# Fitting a helical minibinder to a Kyrpidia F-box protein

The target, an F-box domain-containing protein from Kyrpidia: MEPLPQHPHVEHVVFTRVLDHLTASEYALAVLCSVSRQMKVFAVTKDLPGFEEFHREMYERSYHRITAKGSVRRILAGDHHATVVAIAVHSMHKSAEHDRLAEEAIHRMAAAEVKEDARRWITSVRAWHERTTTELQVAMTRTRESVGEAFWTSALQLDD

The starting design, a 63-residue minibinder: MDYEDVKKMVENNKNLSEEKKEKIIKDLKKFHKKALEAAKKGDIKKVLKSLSDINFVLSELLD

Here is the predicted structure of the unmutated complex.
Amino acid sequence: MEPLPQHPHVEHVVFTRVLDHLTASEYALAVLCSVSRQMKVFAVTKDLPGFEEFHREMYERSYHRITAKGSVRRILAGDHHATVVAIAVHSMHKSAEHDRLAEEAIHRMAAAEVKEDARRWITSVRAWHERTTTELQVAMTRTRESVGEAFWTSALQLDD
Amino acid sequence: MDYEDVKKMVENNKNLSEEKKEKIIKDLKKFHKKALEAAKKGDIKKVLKSLSDINFVLSELLD
């Protein structure tokens, strides 16, 4: 696989912005994960299966976001291969699937105040996902111009 | 830890005063601590509130 041509100023700036959005958007999730044990006990004790599923989907989301962050870090370290960029794109897509499943779990929450706070939080998570995706799309456009459309399109469609 | 990643991101931001950087980091630590304390008490509402406060602080940073 060939390394991507570099556009040192533009590509670095855009990928740094992507990394910042990923870093910021994942901090609240990292806090949620750090209390995972207490949340599991609470979900069982309070018989809140909608919350347990919501927590599980947010936890599973983190694996895909860790992968996306790692790919962007590799790009910033000089590994600009199109496959590395494609991994970031696919990981973002997979994480969005878990965001949707978490929203479905919110509908099963019984406590109105918990449901509203969860909905408010997932709304902000989705807004950041859209902003991060926008920044990544700019980066993808610059990369695609460098490596040719056919190769790039094939790499992006491996896992939809 | 993800806290160190966020701390570096804030510290490296060229558009923020040192005063604002300190306030953001202090607020993030405060809301993280509130989430931990709420989780120990089983207060899911306060956990989610604290997570939303974290997201709000960070979303203003990335404007």

The site is largely helical. The binder's first two helices lie near target Y27, V31 and V35, while its third runs from target F51 past W121 to W128. All structures and binding outcomes here are computed, not measured.

Residues belong to the binder unless marked as the target's. Each variant is built on and compared with the current lead, initially the starting design.

## Around target V31 and V35

V6 touches target T23 and Y27, and L51 sits among target A28, V31, L32 and W121. Is a variant with V6→E and L51→F expected to bind less well?

Result: Yes, far weaker binding is predicted, and no reliable pose emerges. A charge beside an aromatic ring, a bulky ring in a tight space, or both could be responsible.

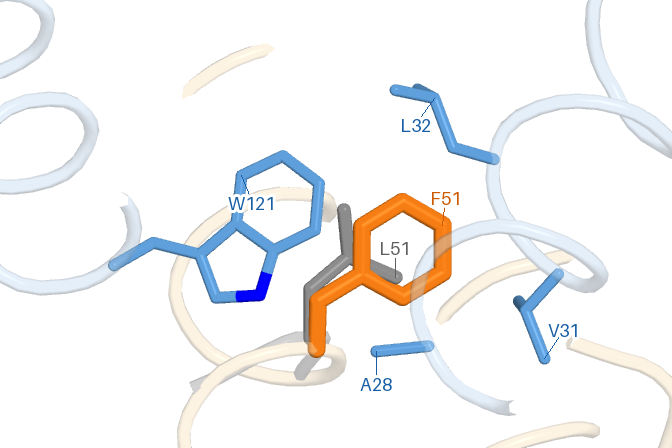
L51→F overlaid on the starting pose near target A28, V31, L32 and W121, with the old side chain gray, the new one orange and target residues blue. These views use one predicted model apiece and draw its polar contacts as dashes; the discussion ignores those that don't recur across predictions.

L36 rests on target V35, and I44 on target M39, F42, F51 and V114. Do L36→Q and I44→E preserve, improve or reduce predicted binding?

Result: They reduce it. Q36 only grazes the target, and E44 loses both phenylalanines. Polar groups probably suit these greasy surfaces poorly.

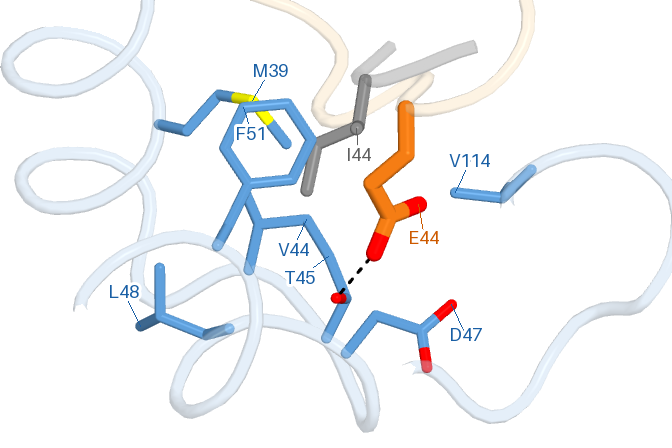
I44→E near target M39, T45, F51 and V114.

## Along the third helix

N55 hydrogen-bonds to target S124, and D63 forms a salt bridge with target R131. Does a variant with N55→P and D63→E retain, exceed or fall short of the lead's predicted binding?

Result: It falls far short, with no dependable placement on the target. Proline disrupts helices, making it the likelier culprit, though neither substitution is tested alone.

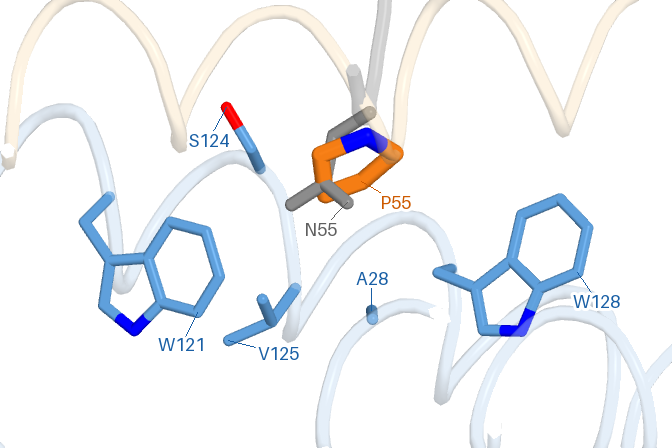
N55→P near target W121, S124 and W128.

I44 occupies the hydrophobic patch around target M39, and N55 bonds to target S124. Are I44→L and N55→H good or bad for predicted binding?

Result: Good, and this becomes the current lead. L44 stays against target M39 and F51. H55 keeps the S124 bond, adds one to the backbone of target S25, and contacts target A28, W121, V125 and W128. Its ring plausibly fills more space while still satisfying polar partners.

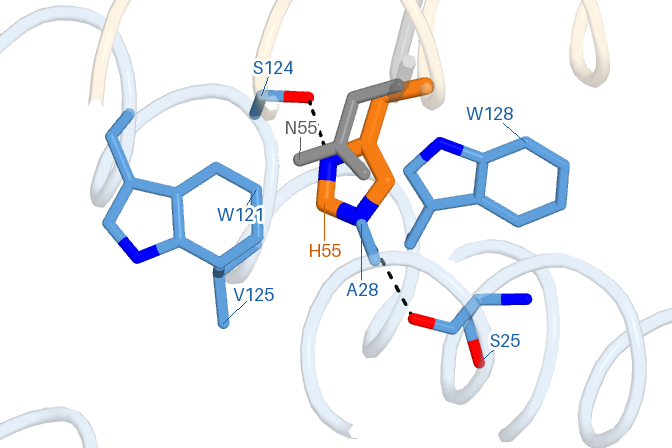
N55→H among target S25, W121, S124 and W128.

In this lead, K45 forms a salt bridge with target D117, and S59 skims target W128 and R131. With K45→S and S59→G, is the predicted binder stronger or weaker?

Result: Stronger, so both carry forward. S45 hydrogen-bonds to target E113 and D117, and the G59 backbone bonds to target R131. K49 also pairs with target E113, perhaps compensating for the lost lysine.

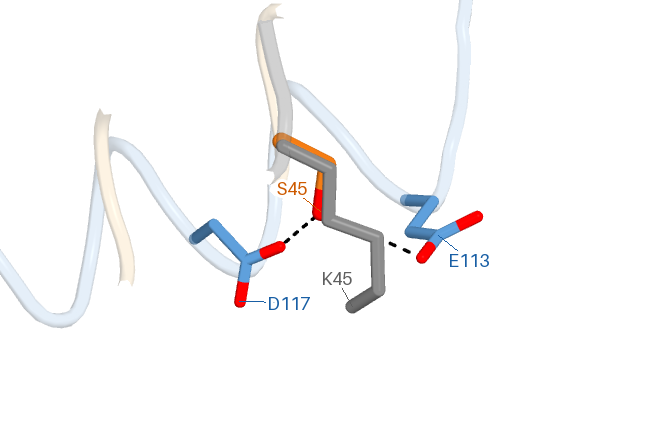
K45→S beside target E113 and D117.

## Between target Y27 and W128

H32 touches target V31, L36 touches target V35, and L58 lies against target A24, Y27 and W128. Is weaker binding expected from H32→I, L36→I and L58→N?

Result: Yes, much weaker binding is predicted. I32 shifts to target Y27, and I36 makes little contact. N58 bonds to the backbone of target A24 but leaves Y27. The new bond may not repay the lost hydrophobic packing.

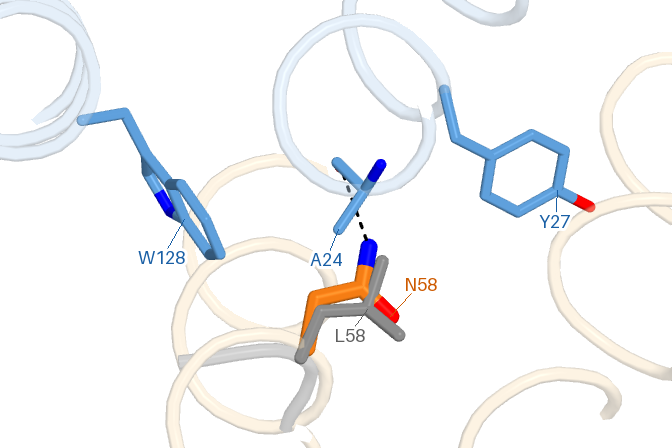
L58→N near target A24, Y27 and W128.

S52 brushes target R120 and W121, L58 contacts target A24, Y27 and W128, and L62 meets target D20, H21 and W128. What happens to predicted binding after S52→Y, L58→W and L62→W?

Result: It is reduced. Y52 lies against target R120, W121 and S124, W58 keeps leucine's partners, and W62 trades target D20 for R131. Contacts slip at V6 and L48, so the added bulk may displace the binder.

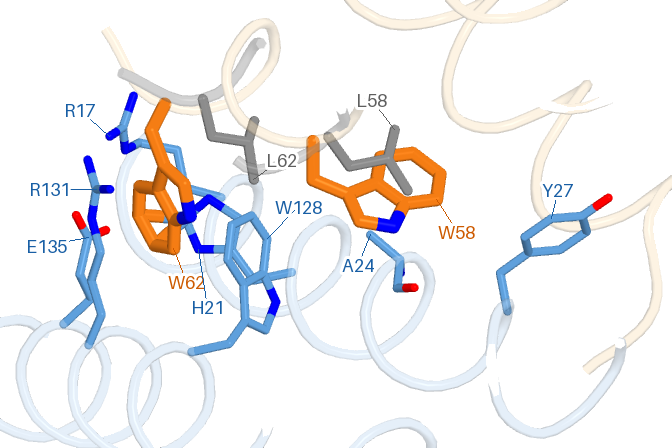
L58→W and L62→W near target H21, A24, Y27, W128 and R131.

## The aromatic pocket and its neighbors

H32 rests on target V31, and L48 on target F54, D117, A118 and W121. Do H32→R and L48→F match, exceed or fall short of the lead's predicted binding?

Result: They exceed it, giving a new lead. R32 keeps target V31, while F48 holds leucine's contacts and adds target F51, M109 and V114. The ring seems to fill this aromatic pocket more completely, though arginine may contribute too.

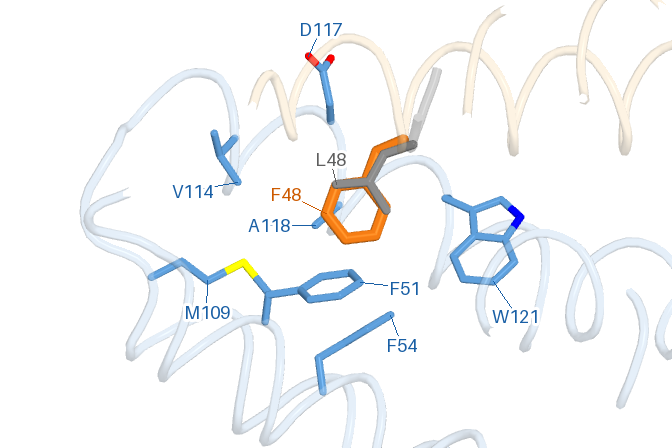
L48→F among target F51, F54, M109, V114 and W121.

H55 now hydrogen-bonds to target W121 and S124, and L58 touches target A24 and W128. Good or bad for predicted binding: H55→Y with L58→R?

Result: Bad, so the lead stands. Y55 remains well surrounded but loses histidine's hydrogen bonds. R58 bonds to target S25 and the H21 backbone, yet partly burying its charge may cost more than those bonds return.

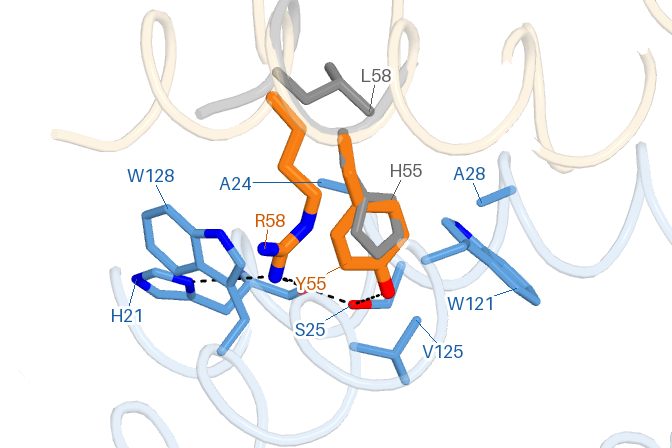
H55→Y and L58→R near target H21, S25, W121 and W128.

## The first helix and the pocket

D2 sits by target E26 and A30, Y3 by target Y27, and M9 by target D20 and T23. Would D2→A, Y3→W and M9→L make a stronger or weaker predicted binder?

Result: Stronger, and all three join the lead. W3 and L9 keep the same partners, while A2 touches target E26 without a like charge. Relieving that repulsion is a plausible explanation, though the substitutions cannot be separated.

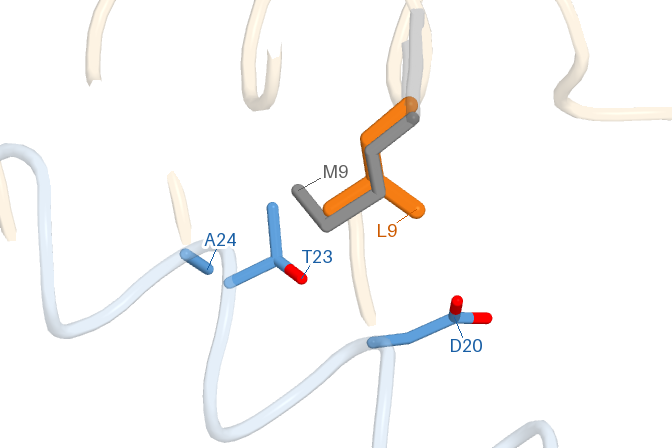
M9→L near target D20, T23 and A24.

D5 pairs with target K69 close to target E26, and F48 fills the pocket lined by target F51, F54 and W121. Is D5→E with F48→L predicted to weaken binding?

Result: Yes, weaker binding is expected. E5 adds a salt bridge to target R73, but L48 loses target F51 and V114, and L28 and R32 leave target Y27. This fits a preference for phenylalanine in the pocket.

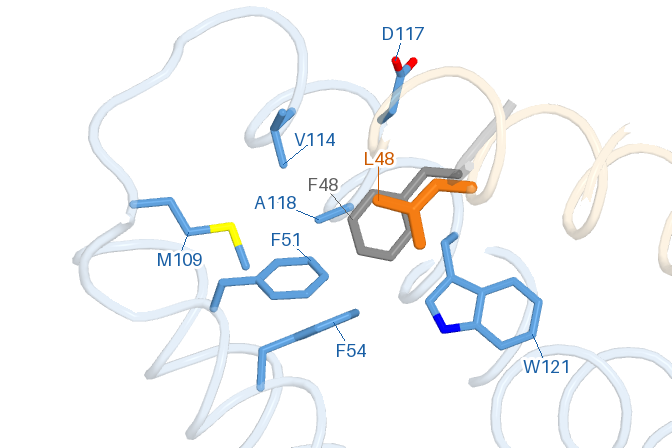
F48→L near target F51, F54, V114 and W121.

## The second helix and its partners

K29 has only glancing contact with target Y27, and L36 covers target S34 and V35. Is predicted binding preserved, improved or reduced by K29→E and L36→F?

Result: Reduced. E29 remains peripheral, while F36 moves to target Q38. Uncovering the target's nonpolar V35 is a likely cost.

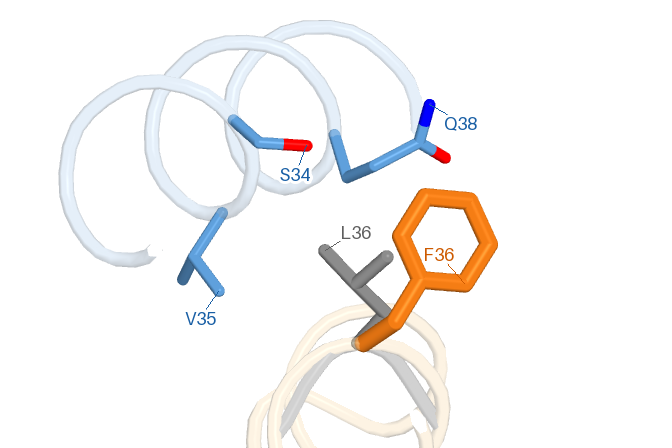
L36→F near target S34, V35 and Q38.

R32 spans target Y27 and V31, and F48 reaches from target F51 to W121. How do R32→A and F48→I measure up to the lead?

Result: Predicted binding falls far short. A32 keeps only target V31, I48 keeps only target F51, and S45 loses its bond to target D117. The smaller side chains probably leave gaps.

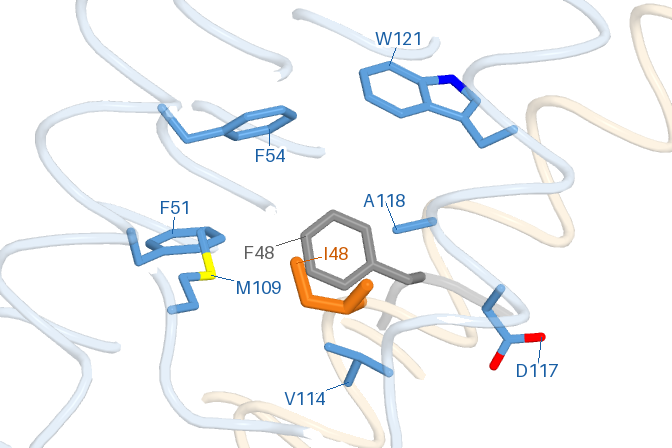
F48→I near target F51, F54 and W121.

R32 lies across target Y27 and V31, while L51 nestles against target V31 and W121. Are R32→F and L51→E good or bad for predicted binding?

Result: Very bad, with no trustworthy pose. Burying glutamate in this hydrophobic center is a likely cause, although F32 may share the blame.

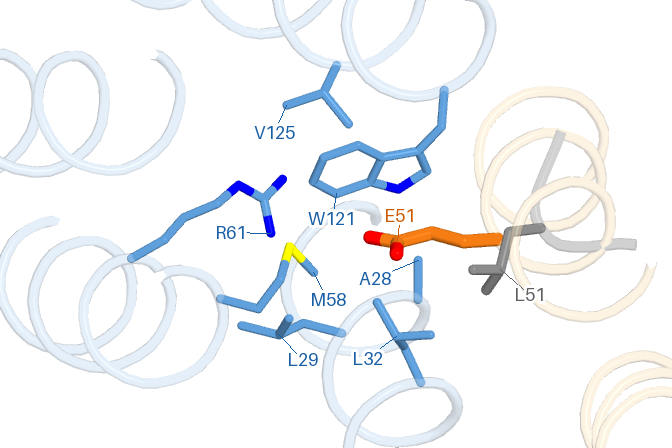
L51→E near target A28, L32 and W121.

L28 contacts target Y27 and bonds to it through its own backbone, while S45 touches target E113 and bonds to D117. Stronger or weaker in the prediction: L28→V with S45→R?

Result: Much weaker. R45 forms salt bridges with both target acids, but V28 loses the backbone bond, and R32 and I54 lose target Y27. Loosening around that tyrosine may outweigh the new charge pairs.

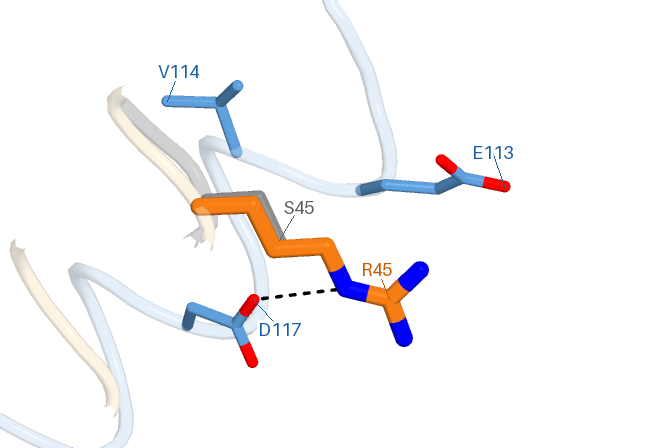
S45→R beside target E113, V114 and D117.

V6 touches target Y27, R32 touches target Y27 and V31, and S52 grazes target R120 and W121. Is a variant with V6→F, R32→V and S52→L expected to bind less well than the lead?

Result: Yes, weaker binding is predicted. F6 adds target A24, and L52 settles against target R120 and W121. However, V32 and I54 lose target Y27, and L51 loses target V31, suggesting that central packing suffers.

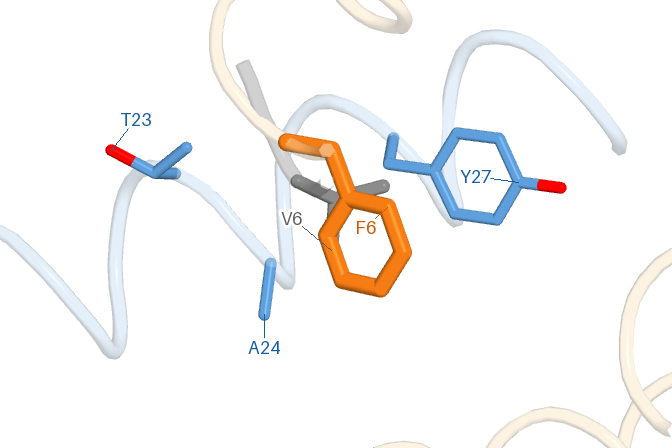
V6→F near target T23, A24 and Y27.

## What this target wants

The best design overall: MAWEDVKKLVENNKNLSEEKKEKIIKDLKKFRKKALEAAKKGDLSKVFKSLSDIHFVLGELLD

It carries D2→A, Y3→W, M9→L, H32→R, I44→L, K45→S, L48→F, N55→H and S59→G. It is predicted to bind far better than the start, with a confidently modeled interface.

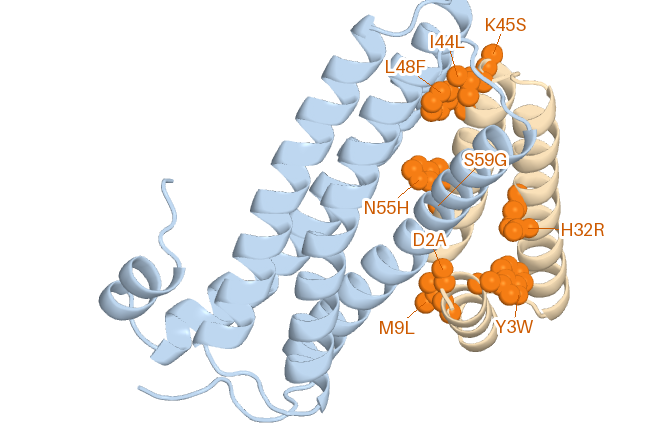
The final complex, with the target pale blue, the binder pale orange and side chains that differ from the start as orange spheres.

The predictions favor a largely hydrophobic third helix: phenylalanine at 48 in the aromatic pocket, leucines at 44, 51, 58 and 62, and histidine at 55 for both packing and hydrogen bonding. They also favor keeping target Y27 surrounded by W3, V6, L28, the long R32 and I54, with L36 covering target V35. At the edges, small residues appear suitable: alanine at 2, serine at 45 and glycine at 59.

Substitutions always came in groups, so these preferences are inferences. The predictions argue against charge at 44, 51 or 58, proline at 55, a smaller residue at 48, and extra bulk at 51, 52, 58 or 62. New salt bridges do not appear to compensate for lost packing.